# Designing a minibinder against a Bacillota lipoprotein

Target, a lipoprotein from Bacillota (possibly a single domain of it): MALVVLVGLYGCAQQQEPGPQKNTGWTEVAIDTGKAKLLQEEVDNGHRPGLLDPHQVIYEFLEGQLKISGSEVQEIKEVDEKVKGLPEGKVIQVTLHDGKVLQLSLVQPVRKGPTGIWQVEGYRFLK

Starting binder: NPFFRPVFNFLDEISRRFERSREVRRLVAIIALIIVELEREYREAGGDPRRQRRILRKARRAVIRFLIILIEYLIRERRRQ

This is the structural model for those sequences.
Amino acid sequence: MALVVLVGLYGCAQQQEPGPQKNTGWTEVAIDTGKAKLLQEEVDNGHRPGLLDPHQVIYEFLEGQLKISGSEVQEIKEVDEKVKGLPEGKVIQVTLHDGKVLQLSLVQPVRKGPTGIWQVEGYRFLK
Amino acid sequence: NPFFRPVFNFLDEISRRFERSREVRRLVAIIALIIVELEREYREAGGDPRRQRRILRKARRAVIRFLIILIEYLIRERRRQ
Repeated sequence: MALVVLVGLYGCAQQQEPGPQKNTGWTEVAIDTGKAKLLQEEVDNGHRPGLLDPHQVIYEFLEGQLKISGSEVQEIKEVDEKVKGLPEGKVIQVTLHDGKVLQLSLVQPVRKGPTGIWQVEGYRFLK
Repeated sequence: NPFFRPVFNFLDEISRRFERSREVRRLVAIIALIIVELEREYREAGGDPRRQRRILRKARRAVIRFLIILIEYLIRERRRQ
């Protein structure tokens, strides 16, 4: 009982209130290690080469997960200075034509370097 | 720059169309790594338009060489059939 109560109290503190989405904290994206290994094997065999390019991974994530068409993207740039929270992650900022700005954190979950695939591990909207 | 995204989409389509050819898939894997490196160099050359144009010319040349090699391979395979 006590263990469940402690976890529940922390979870309850987050509230289910549908408040404004002005959260500058990161939304985590779960990475399935087994699926990532299979995707890496596909890329090693010449399939889906776009997974080697973090920008292509961003476009796929925007359209698939966030329902943001690539045509809405005004600019994509890497953010070098404030790489925080994810020590090996690459933070990339996306500016949309409507003025919205978001950041995505990408990692190479199977192997590092130019032959490793990229996946999004988190994102956040900036104002 | 809008050049690199269409190239990766094109390479993925080639890989799918010729999925049973190990040689074509290996060629795609090689060119993909070349294009990834050139895109990285393009991003690092931000603020230097002359260098960026040079990098784009290299990328276009690499894609053209890939296409020539691919076409020559496919012609050779047809002559064996």

All structures and outcomes here come from computed models of the complex, not from measurements.

## 1. S15K

Problem: What does S15K do in the binder's first helix?

Solution: The design ranks worse. S15 hydrogen-bonds to the target's H47 and the backbone of G46, while the lysine variant has no reliably modelled binding mode. A long, charged side chain probably cannot reproduce these short-range bonds.

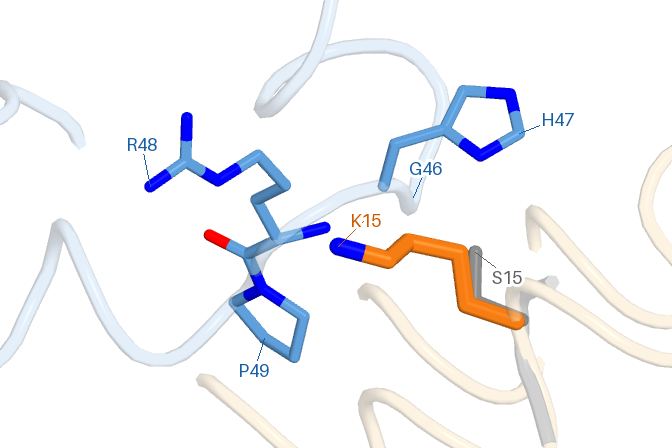
S15K overlaid on the earlier design's pose near target G46, H47, R48 and P49, with the old side chain gray, the new one orange and target residues blue. In every panel, a dashed line is a polar contact in that particular model; a bond that most other predictions lack is treated as absent in the text.

## 2. L11A

Problem: How does the first helix respond to L11A?

Solution: The substitution is predicted to be damaging. L11 only grazes the target's P49, yet with alanine the binder's placement becomes uncertain. So faint a contact hardly explains this; the leucine may also support the binder's own fold.

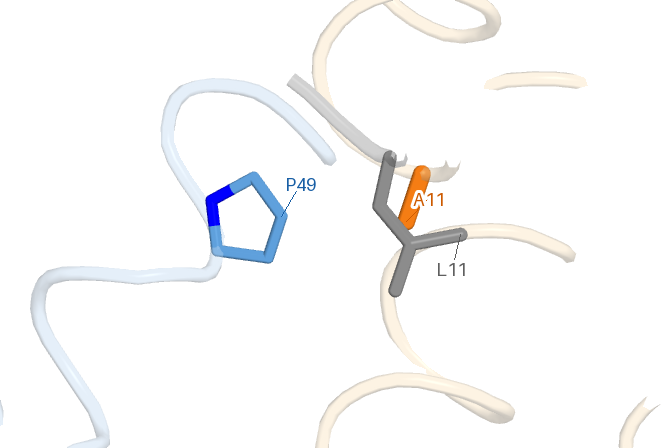
L11A beside target P49.

## 3. S15D

Problem: How does aspartate fare at position 15?

Solution: S15D ranks worse. Serine's hydrogen bonds to target G46 and H47 give way to a complex that cannot be modelled with confidence. With both charges disfavored, the site may prefer a small, neutral hydroxyl.

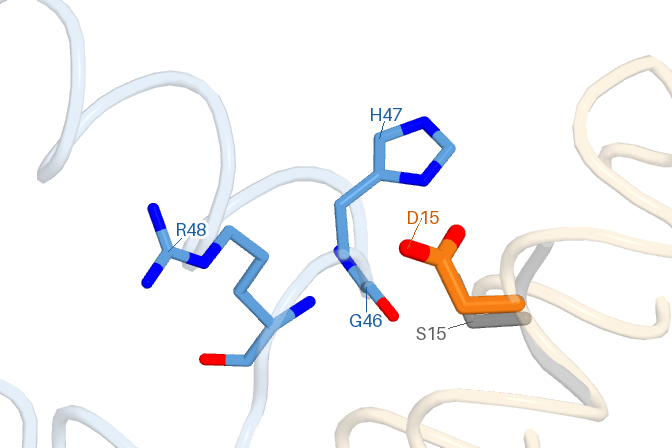
S15D overlaid on the earlier design's pose near target G46, H47 and R48.

## 4. L33F

Problem: What follows from L33F in the binder's second helix?

Solution: A worse ranking follows. L33 rests against the target's T115, and phenylalanine leaves the docking in doubt. Both are hydrophobic, so the rigid ring's size or shape is the likely difficulty.

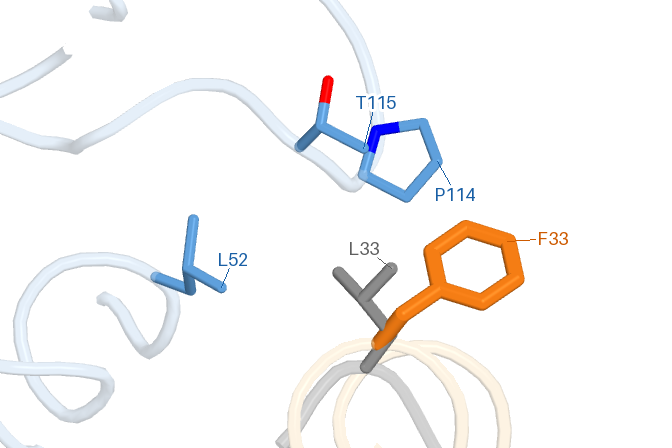
L33F with target L52, P114 and T115.

## 5. F8I

Problem: What is the effect of F8I in the first helix?

Solution: It is predicted to be tolerated, and the starting design remains the best so far. F8 spreads across target P49, G50, D53 and Q56, whereas isoleucine keeps only P49. New contacts from binder A32 to P49 and binder L33 to target L52 may compensate.

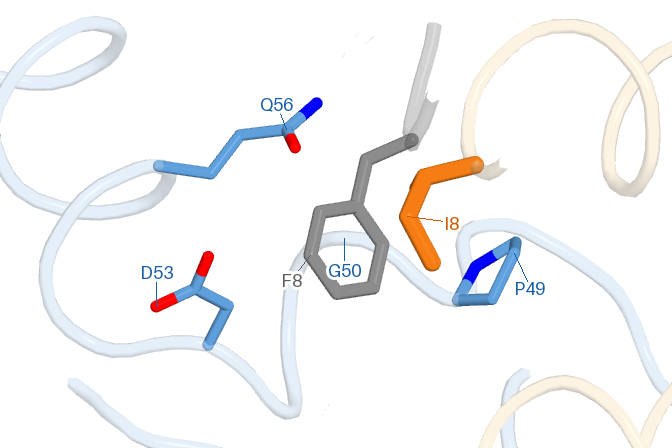
F8I with target P49, G50, D53 and Q56.

## 6. R43Y

Problem: How does R43Y in the second helix compare?

Solution: It ranks better and is carried forward. R43 forms salt bridges with target D53 and E78 and lies against H55. Tyrosine gives up the bridges but keeps H55, and binder V36 gains contact with D53. An aromatic ring beside histidine may be worth more here than charge pairs, which compete with water.

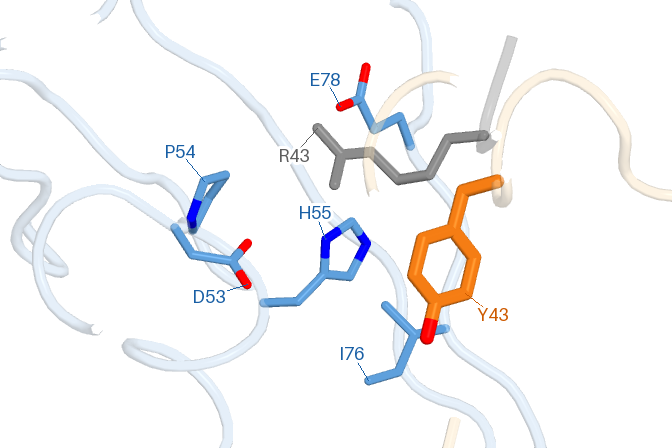
R43Y with target D53, P54, H55, I76 and E78.

## 7. F8Q

Problem: What happens with glutamine at position 8?

Solution: F8Q ranks far worse than the best design so far. In place of the ring's contacts with target P49, G50, D53 and Q56, no dependable complex emerges. Since isoleucine is tolerated, the position seems to need hydrophobic character more than aromaticity.

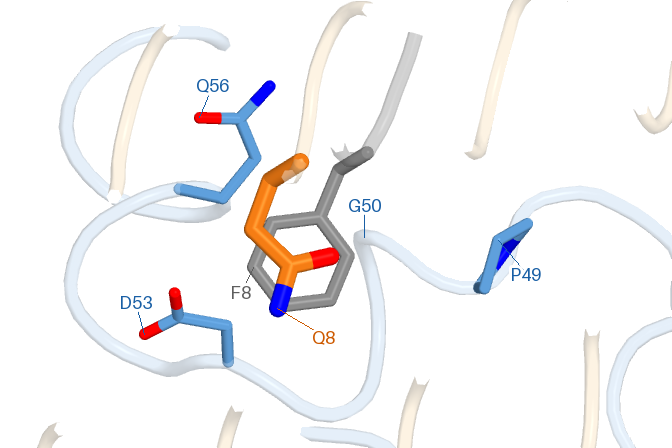
F8Q with target P49, G50, D53 and Q56.

## 8. E39F

Problem: What does E39F bring to the second helix?

Solution: The substitution is predicted to be severely damaging. E39 touches target H55 and sits near the like charge of D53. Phenylalanine removes that charge, but the binder finds no convincing position, perhaps because a bulky nonpolar ring suits these polar neighbors poorly.

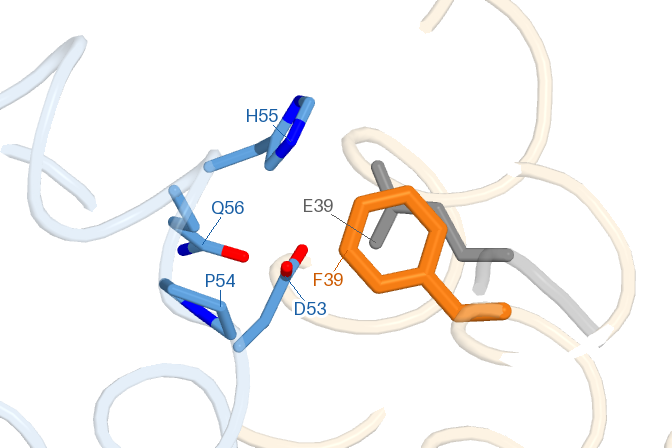
E39F with target D53, P54, H55 and Q56.

## 9. S15Q

Problem: Where does S15Q leave the design?

Solution: It ranks far worse. Serine nestles against target H47 and bonds to both it and the G46 backbone; with glutamine, the modelled arrangement is unreliable. Glutamine is neutral and can hydrogen-bond, so its extra length is a plausible cause.

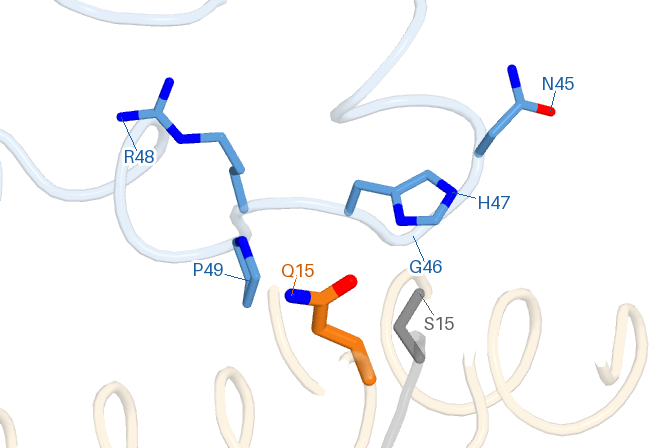
S15Q with target N45, G46, H47, R48 and P49.

## 10. R25Y

Problem: How does the second helix take R25Y?

Solution: The ranking is much worse. R25 leans on target N45 and hydrogen-bonds to its backbone, while the tyrosine variant lacks a trustworthy fit. A stiff ring probably cannot match arginine's flexible reach to this helix end.

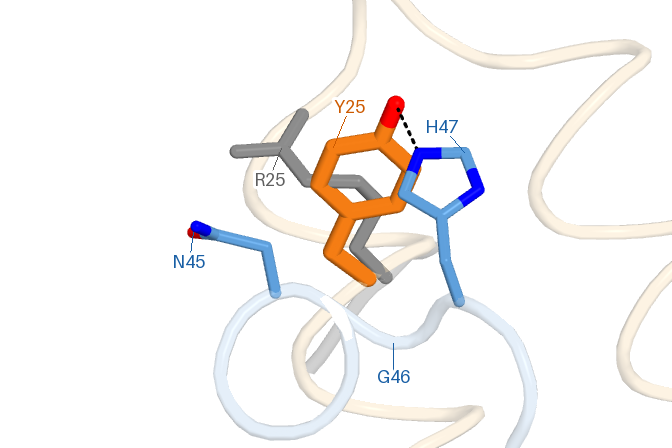
R25Y with target N45, G46 and H47.

## 11. S15M

Problem: What does methionine do at position 15?

Solution: S15M ranks worse. Methionine lies against target G46 and H47 without serine's hydrogen bonds. Binder R25 also loses its bond to target N45, and binder D12 its packing with P49. Binder L11, E19 and V28 gain contacts with P49, H47 and G46 respectively, but these apparently cannot replace the lost bonds.

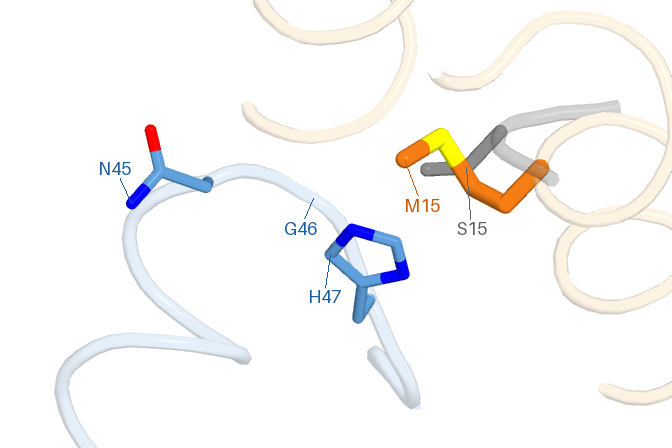
S15M with target N45, G46 and H47.

## 12. A29L

Problem: What comes of A29L in the second helix?

Solution: It is predicted to be strongly advantageous and joins R43Y in the best design so far. Alanine just brushes target G46, while leucine reaches lightly to V43, D44, G46 and L52. It may fill a gap beside the nonpolar V43 and L52, though such light contacts only partly explain the large gain.

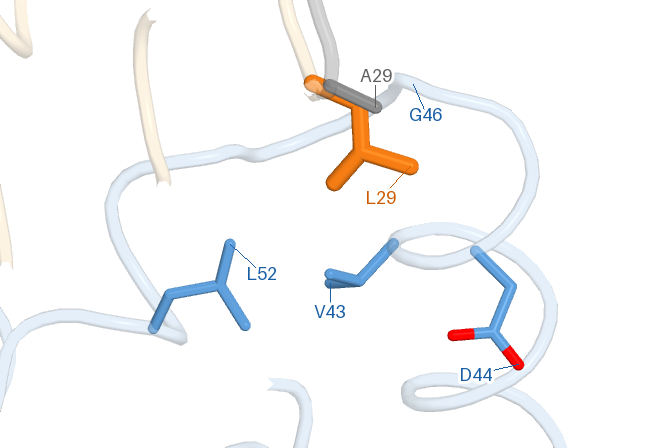
A29L with target V43, D44, G46 and L52.

## 13. E19D

Problem: How does E19D affect the loop between the binder's helices?

Solution: The ranking is essentially unchanged, so E19 stays. Glutamate skims target H47, and aspartate sits more closely against it. Both offer a carboxylate, which may be why the difference matters little.

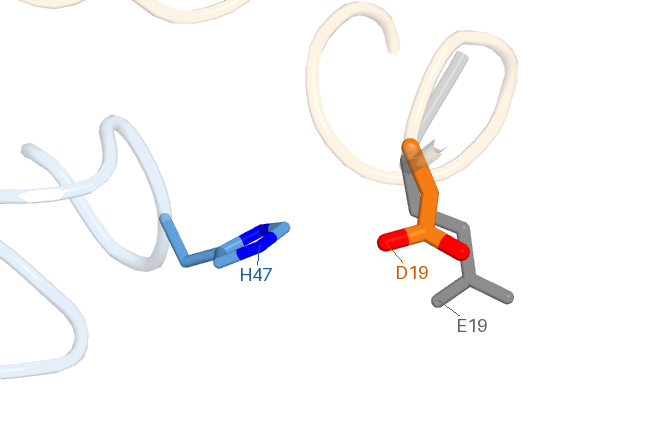
E19D beside target H47.

## 14. E39S

Problem: What is the result of serine at position 39?

Solution: E39S ranks better and is kept. Glutamate's likely repulsion from target D53 is replaced by hydrogen bonds to D53 and H55. Given the phenylalanine result, a small polar group seems to matter beyond charge removal.

The wider interface shifts too. Binder R16 gains a salt bridge with target E42, and binder D12 and S15 settle against R48 and G46. Binder R5, R25 and V28 lose their packing with Y59, H47 and P49 respectively.

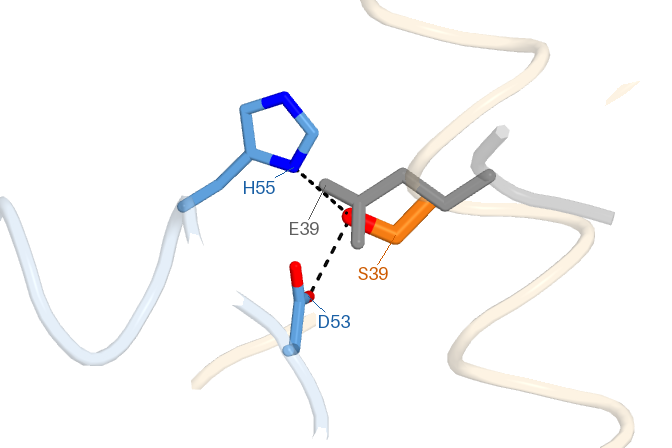
E39S with target D53 and H55.

## 15. N1G

Problem: What does N1G do at the binder's N-terminus?

Solution: It is predicted to be neutral and is not adopted. N1 makes a backbone hydrogen bond to target Y59, which glycine only brushes, while binder R5 gains contact with target Q56. A bond at a probably mobile chain end may contribute little.

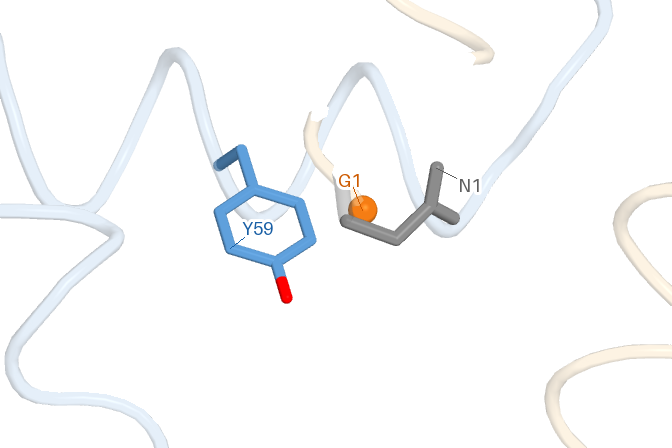
N1G beside target Y59.

## 16. V36W

Problem: How does V36W in the second helix fare?

Solution: This design ranks worse. Valine sits against target L52 and D53; tryptophan contacts D53 and P54 but loses L52. Binder R5 picks up target Q56 and Y59, yet the large ring seems a poorer fit than valine's compact contact with leucine.

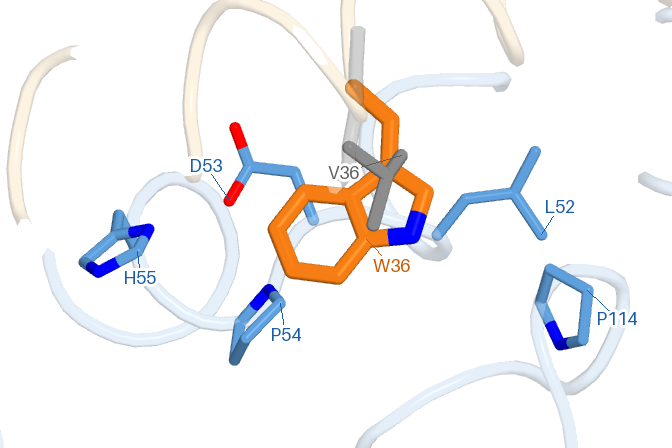
V36W with target L52, D53, P54, H55 and P114.

## 17. F4L

Problem: What changes with F4L in the first helix?

Solution: The design ranks about the same, and F4 is retained. Either side chain only grazes target Q56, suggesting a peripheral position. Binder P2 gains contact with target Y59, while binder D12 loses its packing against R48.

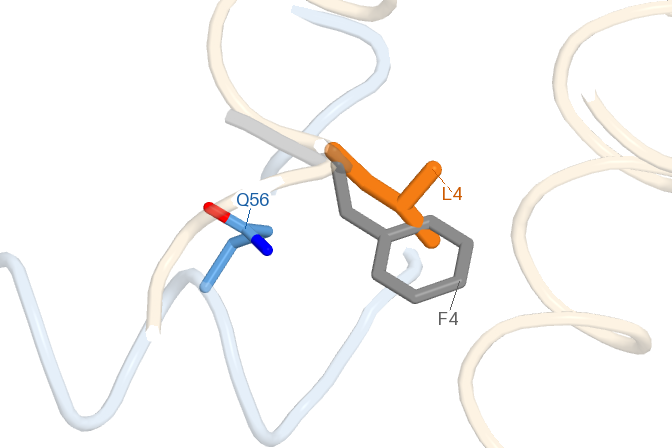
F4L beside target Q56.

## 18. R40N

Problem: What effect does R40N have in the second helix?

Solution: It is predicted to be tolerated but brings no clear gain, so R40 stays. Arginine lightly touches target H55, and asparagine is similarly loose against D53, P54 and H55. Neither appears to anchor the interface.

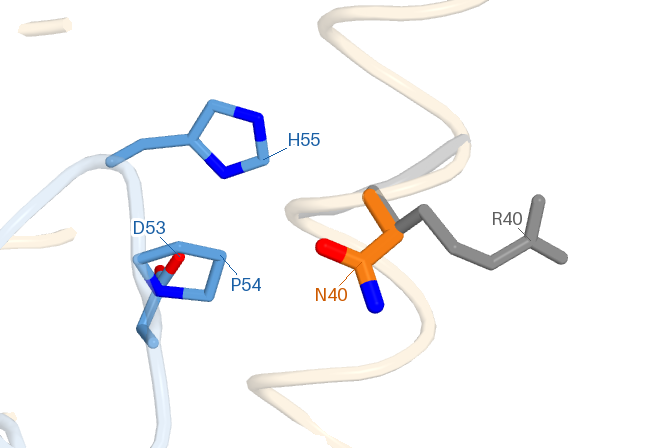
R40N with target D53, P54 and H55.

## The final design

The best design overall carries A29L, E39S and R43Y. It ranks far better than the start and has a confidently predicted interface.

Final binder: NPFFRPVFNFLDEISRRFERSREVRRLVLIIALIIVELSREYYEAGGDPRRQRRILRKARRAVIRFLIILIEYLIRERRRQ

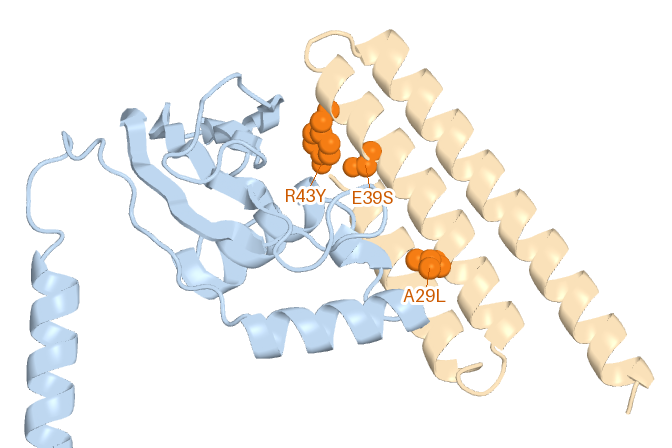
The whole final complex, with the target pale blue, the binder pale orange and side chains that differ from the start as orange spheres.

## What this target wants from a binder

The predictions favor precise hydrogen bonding to the target's stretch from N45 to R48. Binder S15 bonds to G46 and H47, and R25 to the N45 backbone; every replacement tried for either ranks worse. Binder D12 bonds to the R48 backbone, and R5 and R16 pair with target E63 and E42, though these binder positions are untested.

Around target P49, L52 and T115, the models favor hydrophobic side chains of fitting size: phenylalanine or isoleucine at binder position 8, leucine at 11, 29 and 33, and valine at 36. Near target D53 and H55, they favor a small hydroxyl at 39 and tyrosine at 43, which also meets target I76 in the final model. Binder positions 1, 4, 19 and 40 accept the substitutions tried.

The predictions argue against longer or charged residues at 15, glutamine at 8, alanine at 11, an acid at 39 facing target D53, and bulky aromatic rings at 25, 33, 36 and 39.